Our target is heat shock protein C from Gammaproteobacteria, or possibly one domain of it.

Here is its sequence: MDSIQHWEPFVHDGVSYDLGHLDTHEVVFQKEGDPISFVVTYGLHCFTKDDTQHNIPLKYADGRESQFICMERYEASKQLRSMLEKLDGATVYLTQGESFFTLDVLNNESGAVEPFKICMAIFRENRVLRIHVTSAFFARLGEGSPGVPINKKGFSIFKVAVDTQKKPKGQCPKEVRNRPKT

And here is the 69-residue minibinder we start from: MIVEEVLKFLEENFGFETPEQKLKRLQLFAEIYQKRYERYAKKGDKKKAEEEYSYYLGFQYVYEYYKNQ

Predicted complex (target, then binder):
Amino acid sequence: MDSIQHWEPFVHDGVSYDLGHLDTHEVVFQKEGDPISFVVTYGLHCFTKDDTQHNIPLKYADGRESQFICMERYEASKQLRSMLEKLDGATVYLTQGESFFTLDVLNNESGAVEPFKICMAIFRENRVLRIHVTSAFFARLGEGSPGVPINKKGFSIFKVAVDTQKKPKGQCPKEVRNRPKT
Amino acid sequence: MIVEEVLKFLEENFGFETPEQKLKRLQLFAEIYQKRYERYAKKGDKKKAEEEYSYYLGFQYVYEYYKNQ
């Protein structure tokens, strides 16, 4: 496995912030037949951001890159496991970069239900279906985006899984761009 | 320029939704940015407050455009 399996805490102003909710896990979906499972990994940008003016002055390094801690992303990331479990009811959109889906999620800071965008790469490696969550954030004007979807109708995760399983061994989808190095 | 950014944002995040759903998204984001403006204005951060207000205006303009279609 080439992705980070366990995320070590970071410390800011004497407070330790656990990242164990971003450790590798599995999700299993069942529609009408055999279950489909994915191994889920999370990337650095799930809790960091390239916006130095609004981040705490602390970087986190994953051995490939280093980015500033973003507390908004960190707090939202605590819900990612439960959000990934809802993927079987979501529409997955493909872009020229990454895939994504959106959930309406309560933002505790605003007190409002806001669209939350989960950006991911979905691929097969070592005979295993995988989801790598590259970033996840409340949608904001001027924030990062994987771009305009190629197909406006989108796809179910079940369709994506079938199509991913048909790809030749070792071939990654176009949207695999921020796959973590090991 | 803000209007163009709002249109791009709407297409990237909600382009598949019905016109009615898009109007609800536009209203939501106008409300979000109005509240963000008020928060930064209270803190005395004038530069950030002006930025948030321009985003609010952009969402309001696009909302009115689609509402009148």

The site on the target combines strand residues, including F100, D104 and G111 through P115, with loops that carry Y93, A139 through G142, and K152. Our binder faces it with three helices and a loop. Every structure and binding effect I describe is computed, and none is measured.

## Variant 1: Y55->W

If the binder acquires Y55->W, the complex is predicted to be less stable than with the starting design. Y55, in helix 3, rests against the target's L141. With tryptophan, the binder has no reliable placement, so we can only infer that the larger ring fits poorly there. We keep tyrosine.

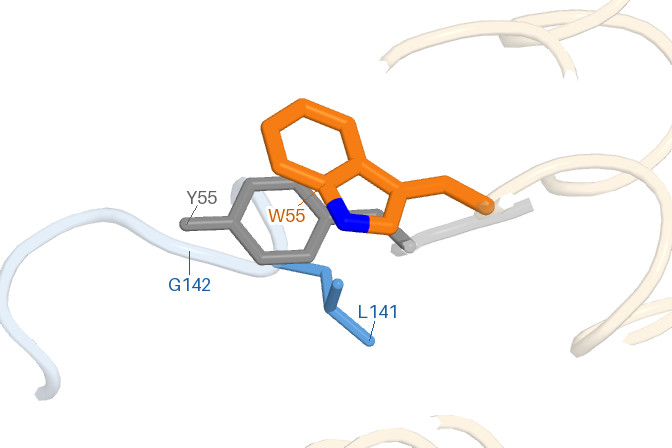
Y55->W, with the old side chain in gray, the new one in orange, and target residues L141 and G142 in blue. Only one of the repeated predictions is pictured each time, with dashes for its possible hydrogen bonds; the text goes by what most predictions agree on, which may be fewer bonds.

## Variant 2: F9->Y and Q34->K

Computed against the starting design, F9->Y with Q34->K is negative for binding. F9, in helix 1, lies against the target's A139, R140 and L141, while Q34, in helix 2, has no steady partner. The variant's position is uncertain, and the pair alone cannot tell us which substitution matters. We take neither.

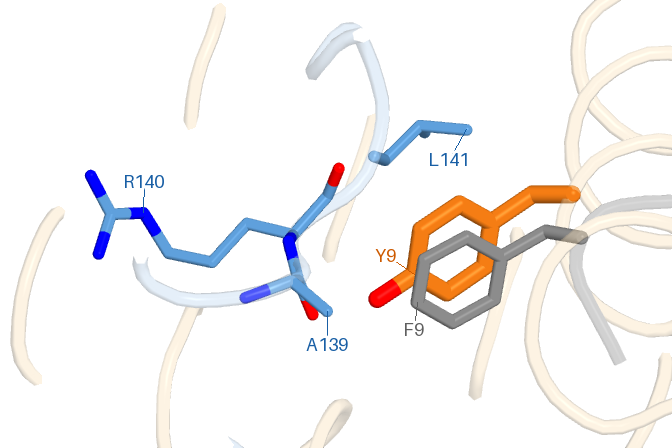
F9->Y beside target residues A139, R140 and L141.

## Variant 3: F9->Y

F9->Y on its own is predicted to bind worse than the starting design. The new contacts are again unresolved, but this substitution is enough to do harm. Perhaps the added hydroxyl is costly to bury beside the target's nonpolar A139 and L141. Phenylalanine stays.

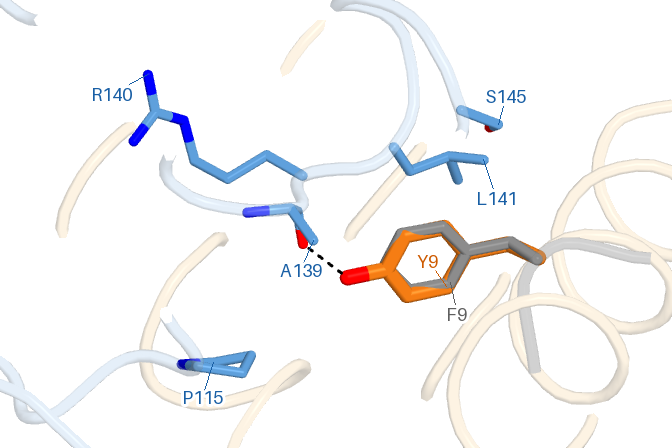
F9->Y among target residues P115, A139, R140, L141 and S145.

## Variant 4: N13->V and I32->S

The short version for N13->V with I32->S: we expect much worse binding. N13, in helix 1, hydrogen-bonds to the target's K117, and I32, in helix 2, leans on the target's E114. Valine removes a polar amide, while serine removes nonpolar bulk. No dependable arrangement emerges, and we cannot yet separate the effects, so we drop the pair.

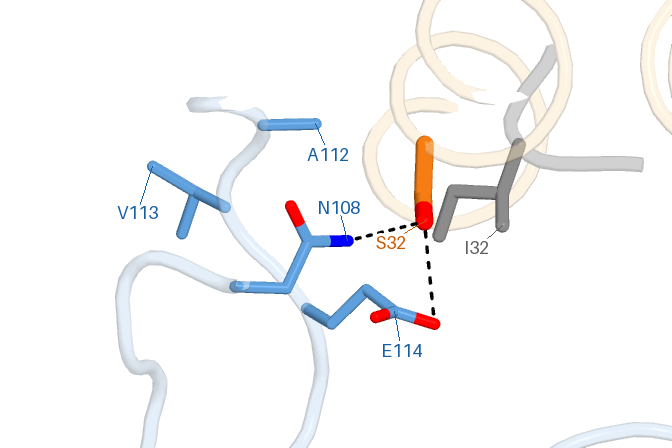
I32->S near target residues A112, V113 and E114.

## Variant 5: Y33->M

The bottom line on Y33->M is far poorer predicted binding. Y33, in helix 2, both presses against the target's L141 and hydrogen-bonds to its backbone. Methionine has neither the ring nor the hydroxyl, which may be why the binder finds no clear seat. We stay with the starting design.

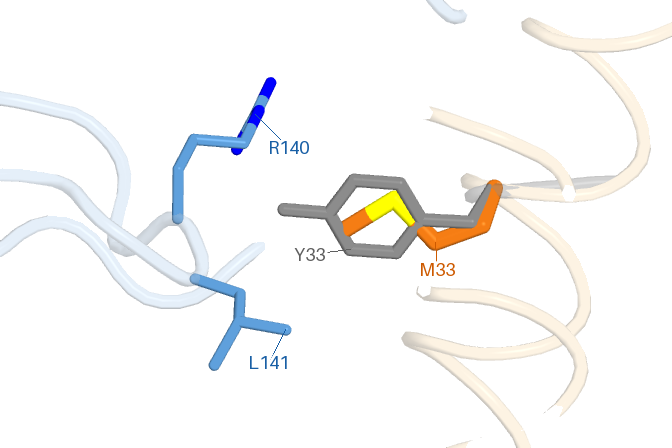
Y33->M, overlaid on the earlier design's pose, with target residues R140 and L141.

## Variant 6: F16->S and K48->T

Carrying F16->S and K48->T, the binder is severely impaired in modelled binding. F16, in the loop after helix 1, contacts the target's Y93 and K152, and K48, in helix 3, contacts the target's H54. Both replacements are shorter and plausibly give up packing, although their placement is unclear. Neither goes forward.

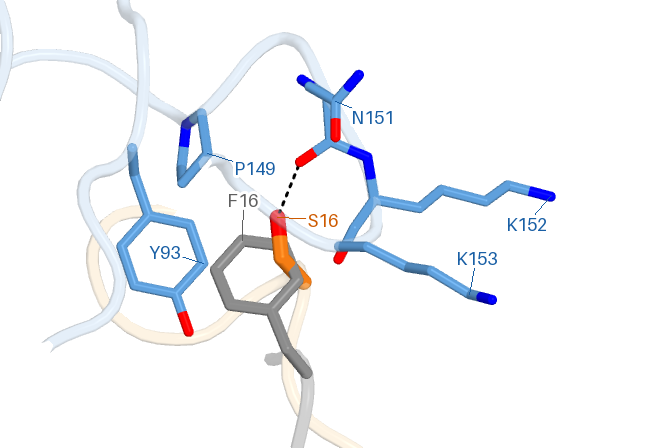
F16->S with target residues Y93, P149 and K152.

## Variant 7: N13->F

Give the binder N13->F, and the predicted complex is far less stable than with the starting design. Phenylalanine cannot reproduce asparagine's hydrogen bond to the target's K117. We have no trustworthy geometry, but together with the valine variant, this suggests that a nonpolar side chain is unwelcome here. We keep asparagine.

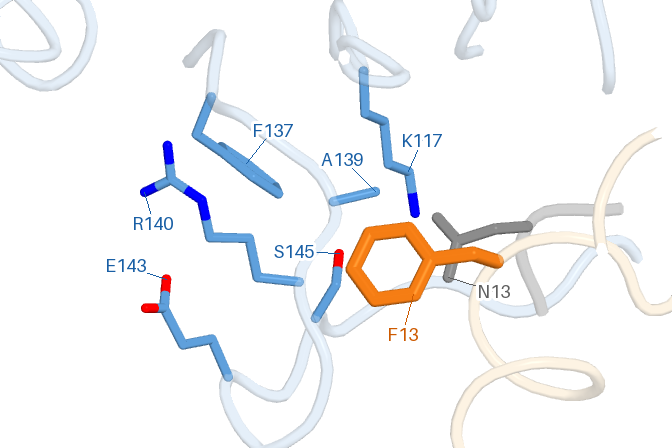
N13->F among target residues K117, F137, A139 and S145.

## Variant 8: I32->S

Computed alone against the starting design, I32->S is positive for binding. Isoleucine only touches the target's E114, whereas serine also hydrogen-bonds to it, and a hydroxyl plausibly suits that acidic neighbour better. The binder's K35 gains a hydrogen bond to the backbone of target G111, while its E12 and N13 lose theirs to target S145 and K117.

This becomes the best design so far. It also points to N13->V as the likely problem in variant 4, though losing the K117 bond seems insufficient to explain that.

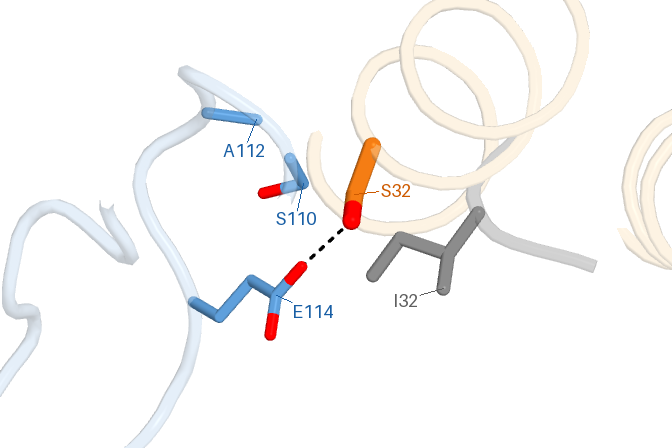
I32->S beside target residues S110, A112 and E114.

## Variant 9: F16->Y

Against the best design so far, F16->Y is predicted to bind better. Either ring at this loop position lies against the target's Y93, F100, P149 and K152, so the local contacts don't explain the gain. Elsewhere, the binder's R36 forms a salt bridge with target E114. We carry tyrosine forward.

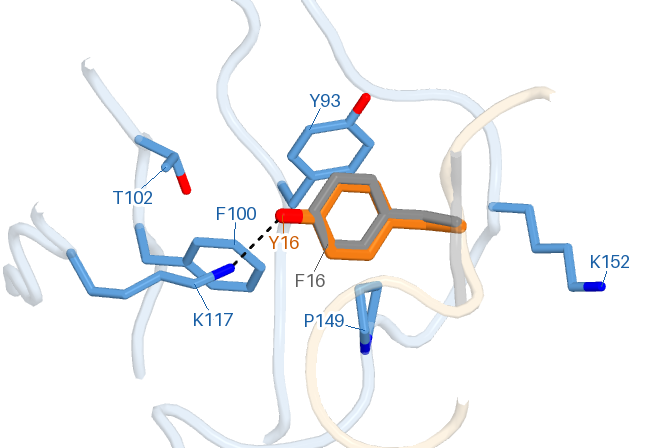
F16->Y among target residues Y93, F100, P149 and K152.

## Variant 10: F29->D and R36->Y

In short, F29->D with R36->Y is expected to bind much worse. Both sit in helix 2. F29 covers the target's P115 and A139, whereas aspartate only grazes P115. At position 36, tyrosine keeps contact with target S110 and replaces a like-charge encounter with target R140 by packing and a hydrogen bond, but gives up the E114 salt bridge. The binder's R39 also loses contact with S110.

The cost could come from a charge on a nonpolar patch, the missing bridge, or both. We discard the pair.

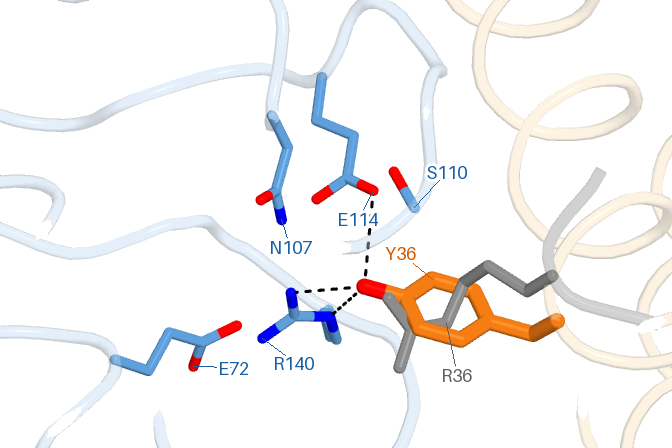
R36->Y with target residues S110, E114 and R140.

## Variant 11: I2->M and R39->F

The bottom line on I2->M with R39->F is improved predicted binding. Position 2, in helix 1, goes from no steady contact to brushing the target's L141. In helix 2, R39 touches target E109 and S110 and hydrogen-bonds to the E109 backbone, while phenylalanine simply rests on E109. The binder's R36 shifts onto target R140, leaving S110 and the E114 bridge.

These contacts offer no clear explanation, and neither substitution can claim the credit. We keep both.

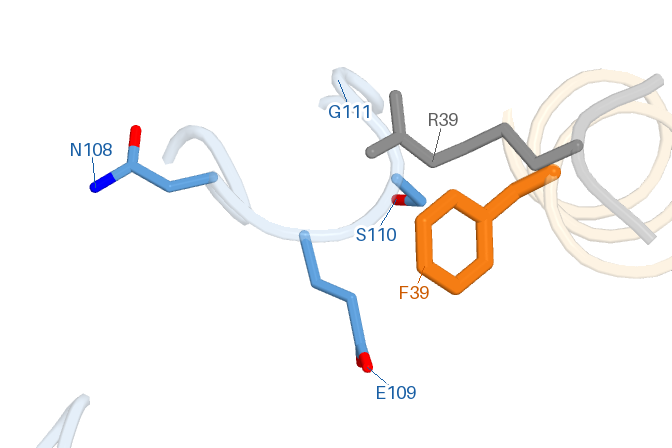
R39->F beside target residues N108, E109, S110 and G111.

## Variant 12: Y16->D

Carrying Y16->D, the binder is greatly impaired in predicted binding relative to the best design so far. Tyrosine lies against the target's Y93, F100 and K152. Aspartate still touches Y93 and K152, hydrogen-bonds to Y93 and reaches K153, but loses F100. The binder's G15 also loses its backbone hydrogen bond to K152, while its N13 regains the bond to target K117. Apparently, added polar contacts cannot replace an aromatic ring here. Tyrosine stays.

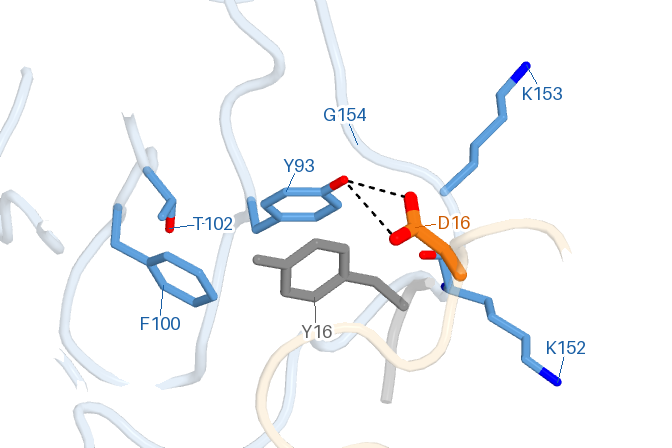
Y16->D among target residues Y93, F100, K152 and K153.

## Variant 13: Y16->F and S32->I

If the binder takes Y16->F and S32->I, restoring both starting residues, the modelled complex is far less stable. Phenylalanine retains the target's Y93, F100 and K152. Isoleucine leans on target E114, where serine now only skims A112, V113 and E114. Contacts hardly explain so large a loss, but its direction agrees with variants 8 and 9. We retain both hydroxyl-bearing residues.

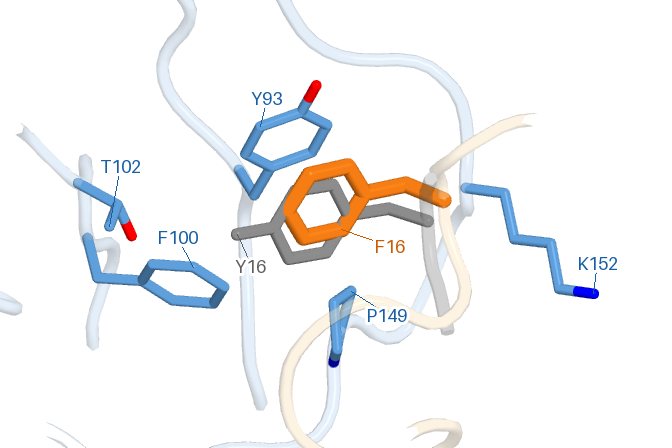
Y16->F with target residues Y93, F100 and K152.

## Variant 14: F29->Q and Y61->E

Computed against the best design so far, F29->Q with Y61->E is positive for binding. Glutamine preserves phenylalanine's packing against the target's P115, perhaps because it is neutral and longer than the aspartate we saw earlier. Position 61, in helix 3, has no steady target contact before or after.

Elsewhere, the binder's E11 meets target V148, and its E12 hydrogen-bonds to target S145 and, through its backbone, K117. In exchange, binder G15 loses its bond to K152, and Y16 leaves Y93 and F100. We adopt both substitutions without knowing which is responsible.

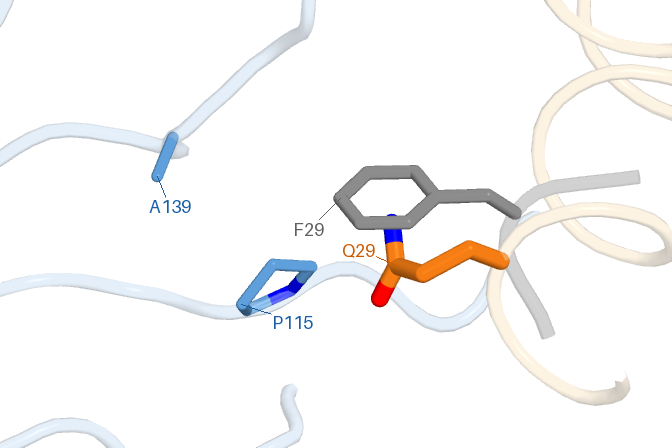
F29->Q beside target residues P115 and A139.

## Variant 15: E11->Y and S32->K

E11->Y with S32->K is predicted to bind far worse than the best design so far. E11, in helix 1, rests on the target's V148, and S32 now hydrogen-bonds to the backbone of target V113. Either larger replacement might crowd the interface, but the variant's placement is too uncertain to tell. We take neither.

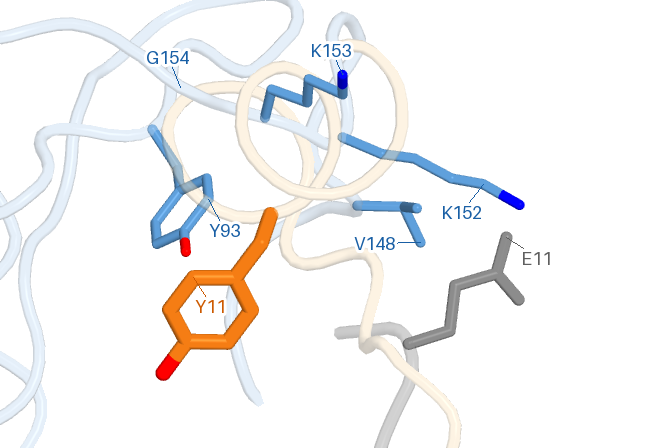
E11->Y, overlaid on the earlier design's pose, with target residues Y93, V148 and K152.

## What this target wants

The best design overall is variant 14, predicted to bind far better than the start, with a confidently modelled interface. It carries I2->M, F16->Y, F29->Q, I32->S, R39->F and Y61->E.

Here is its sequence: MMVEEVLKFLEENFGYETPEQKLKRLQLQAESYQKRYEFYAKKGDKKKAEEEYSYYLGFQEVYEYYKNQ

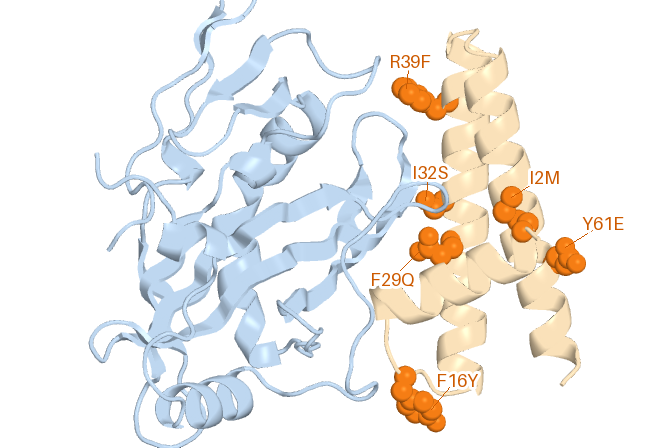
The whole final complex, with the target in pale blue, the binder in pale orange, and side chains that differ from the start as orange spheres.

The predictions favor aromatic binder residues around the target's L141: F9, Y55 and F59 for packing, and Y33 for a hydrogen bond to its backbone. They favor tyrosine at loop position 16, beside target K152. Along the target's strands, they favor small polar side chains, with N13 facing K117 and S32 facing V113 and E114. The binder's F14 and Q29 cover target P115, its F39 meets E109 and S110, and its R25 and R36 form salt bridges with D104 and E114.

They argue against tyrosine at binder position 9, phenylalanine at 13, aspartate at 16, methionine at 33 and tryptophan at 55. Aspartate at 29 and lysine at 32 also look best avoided, although we see those only in paired substitutions.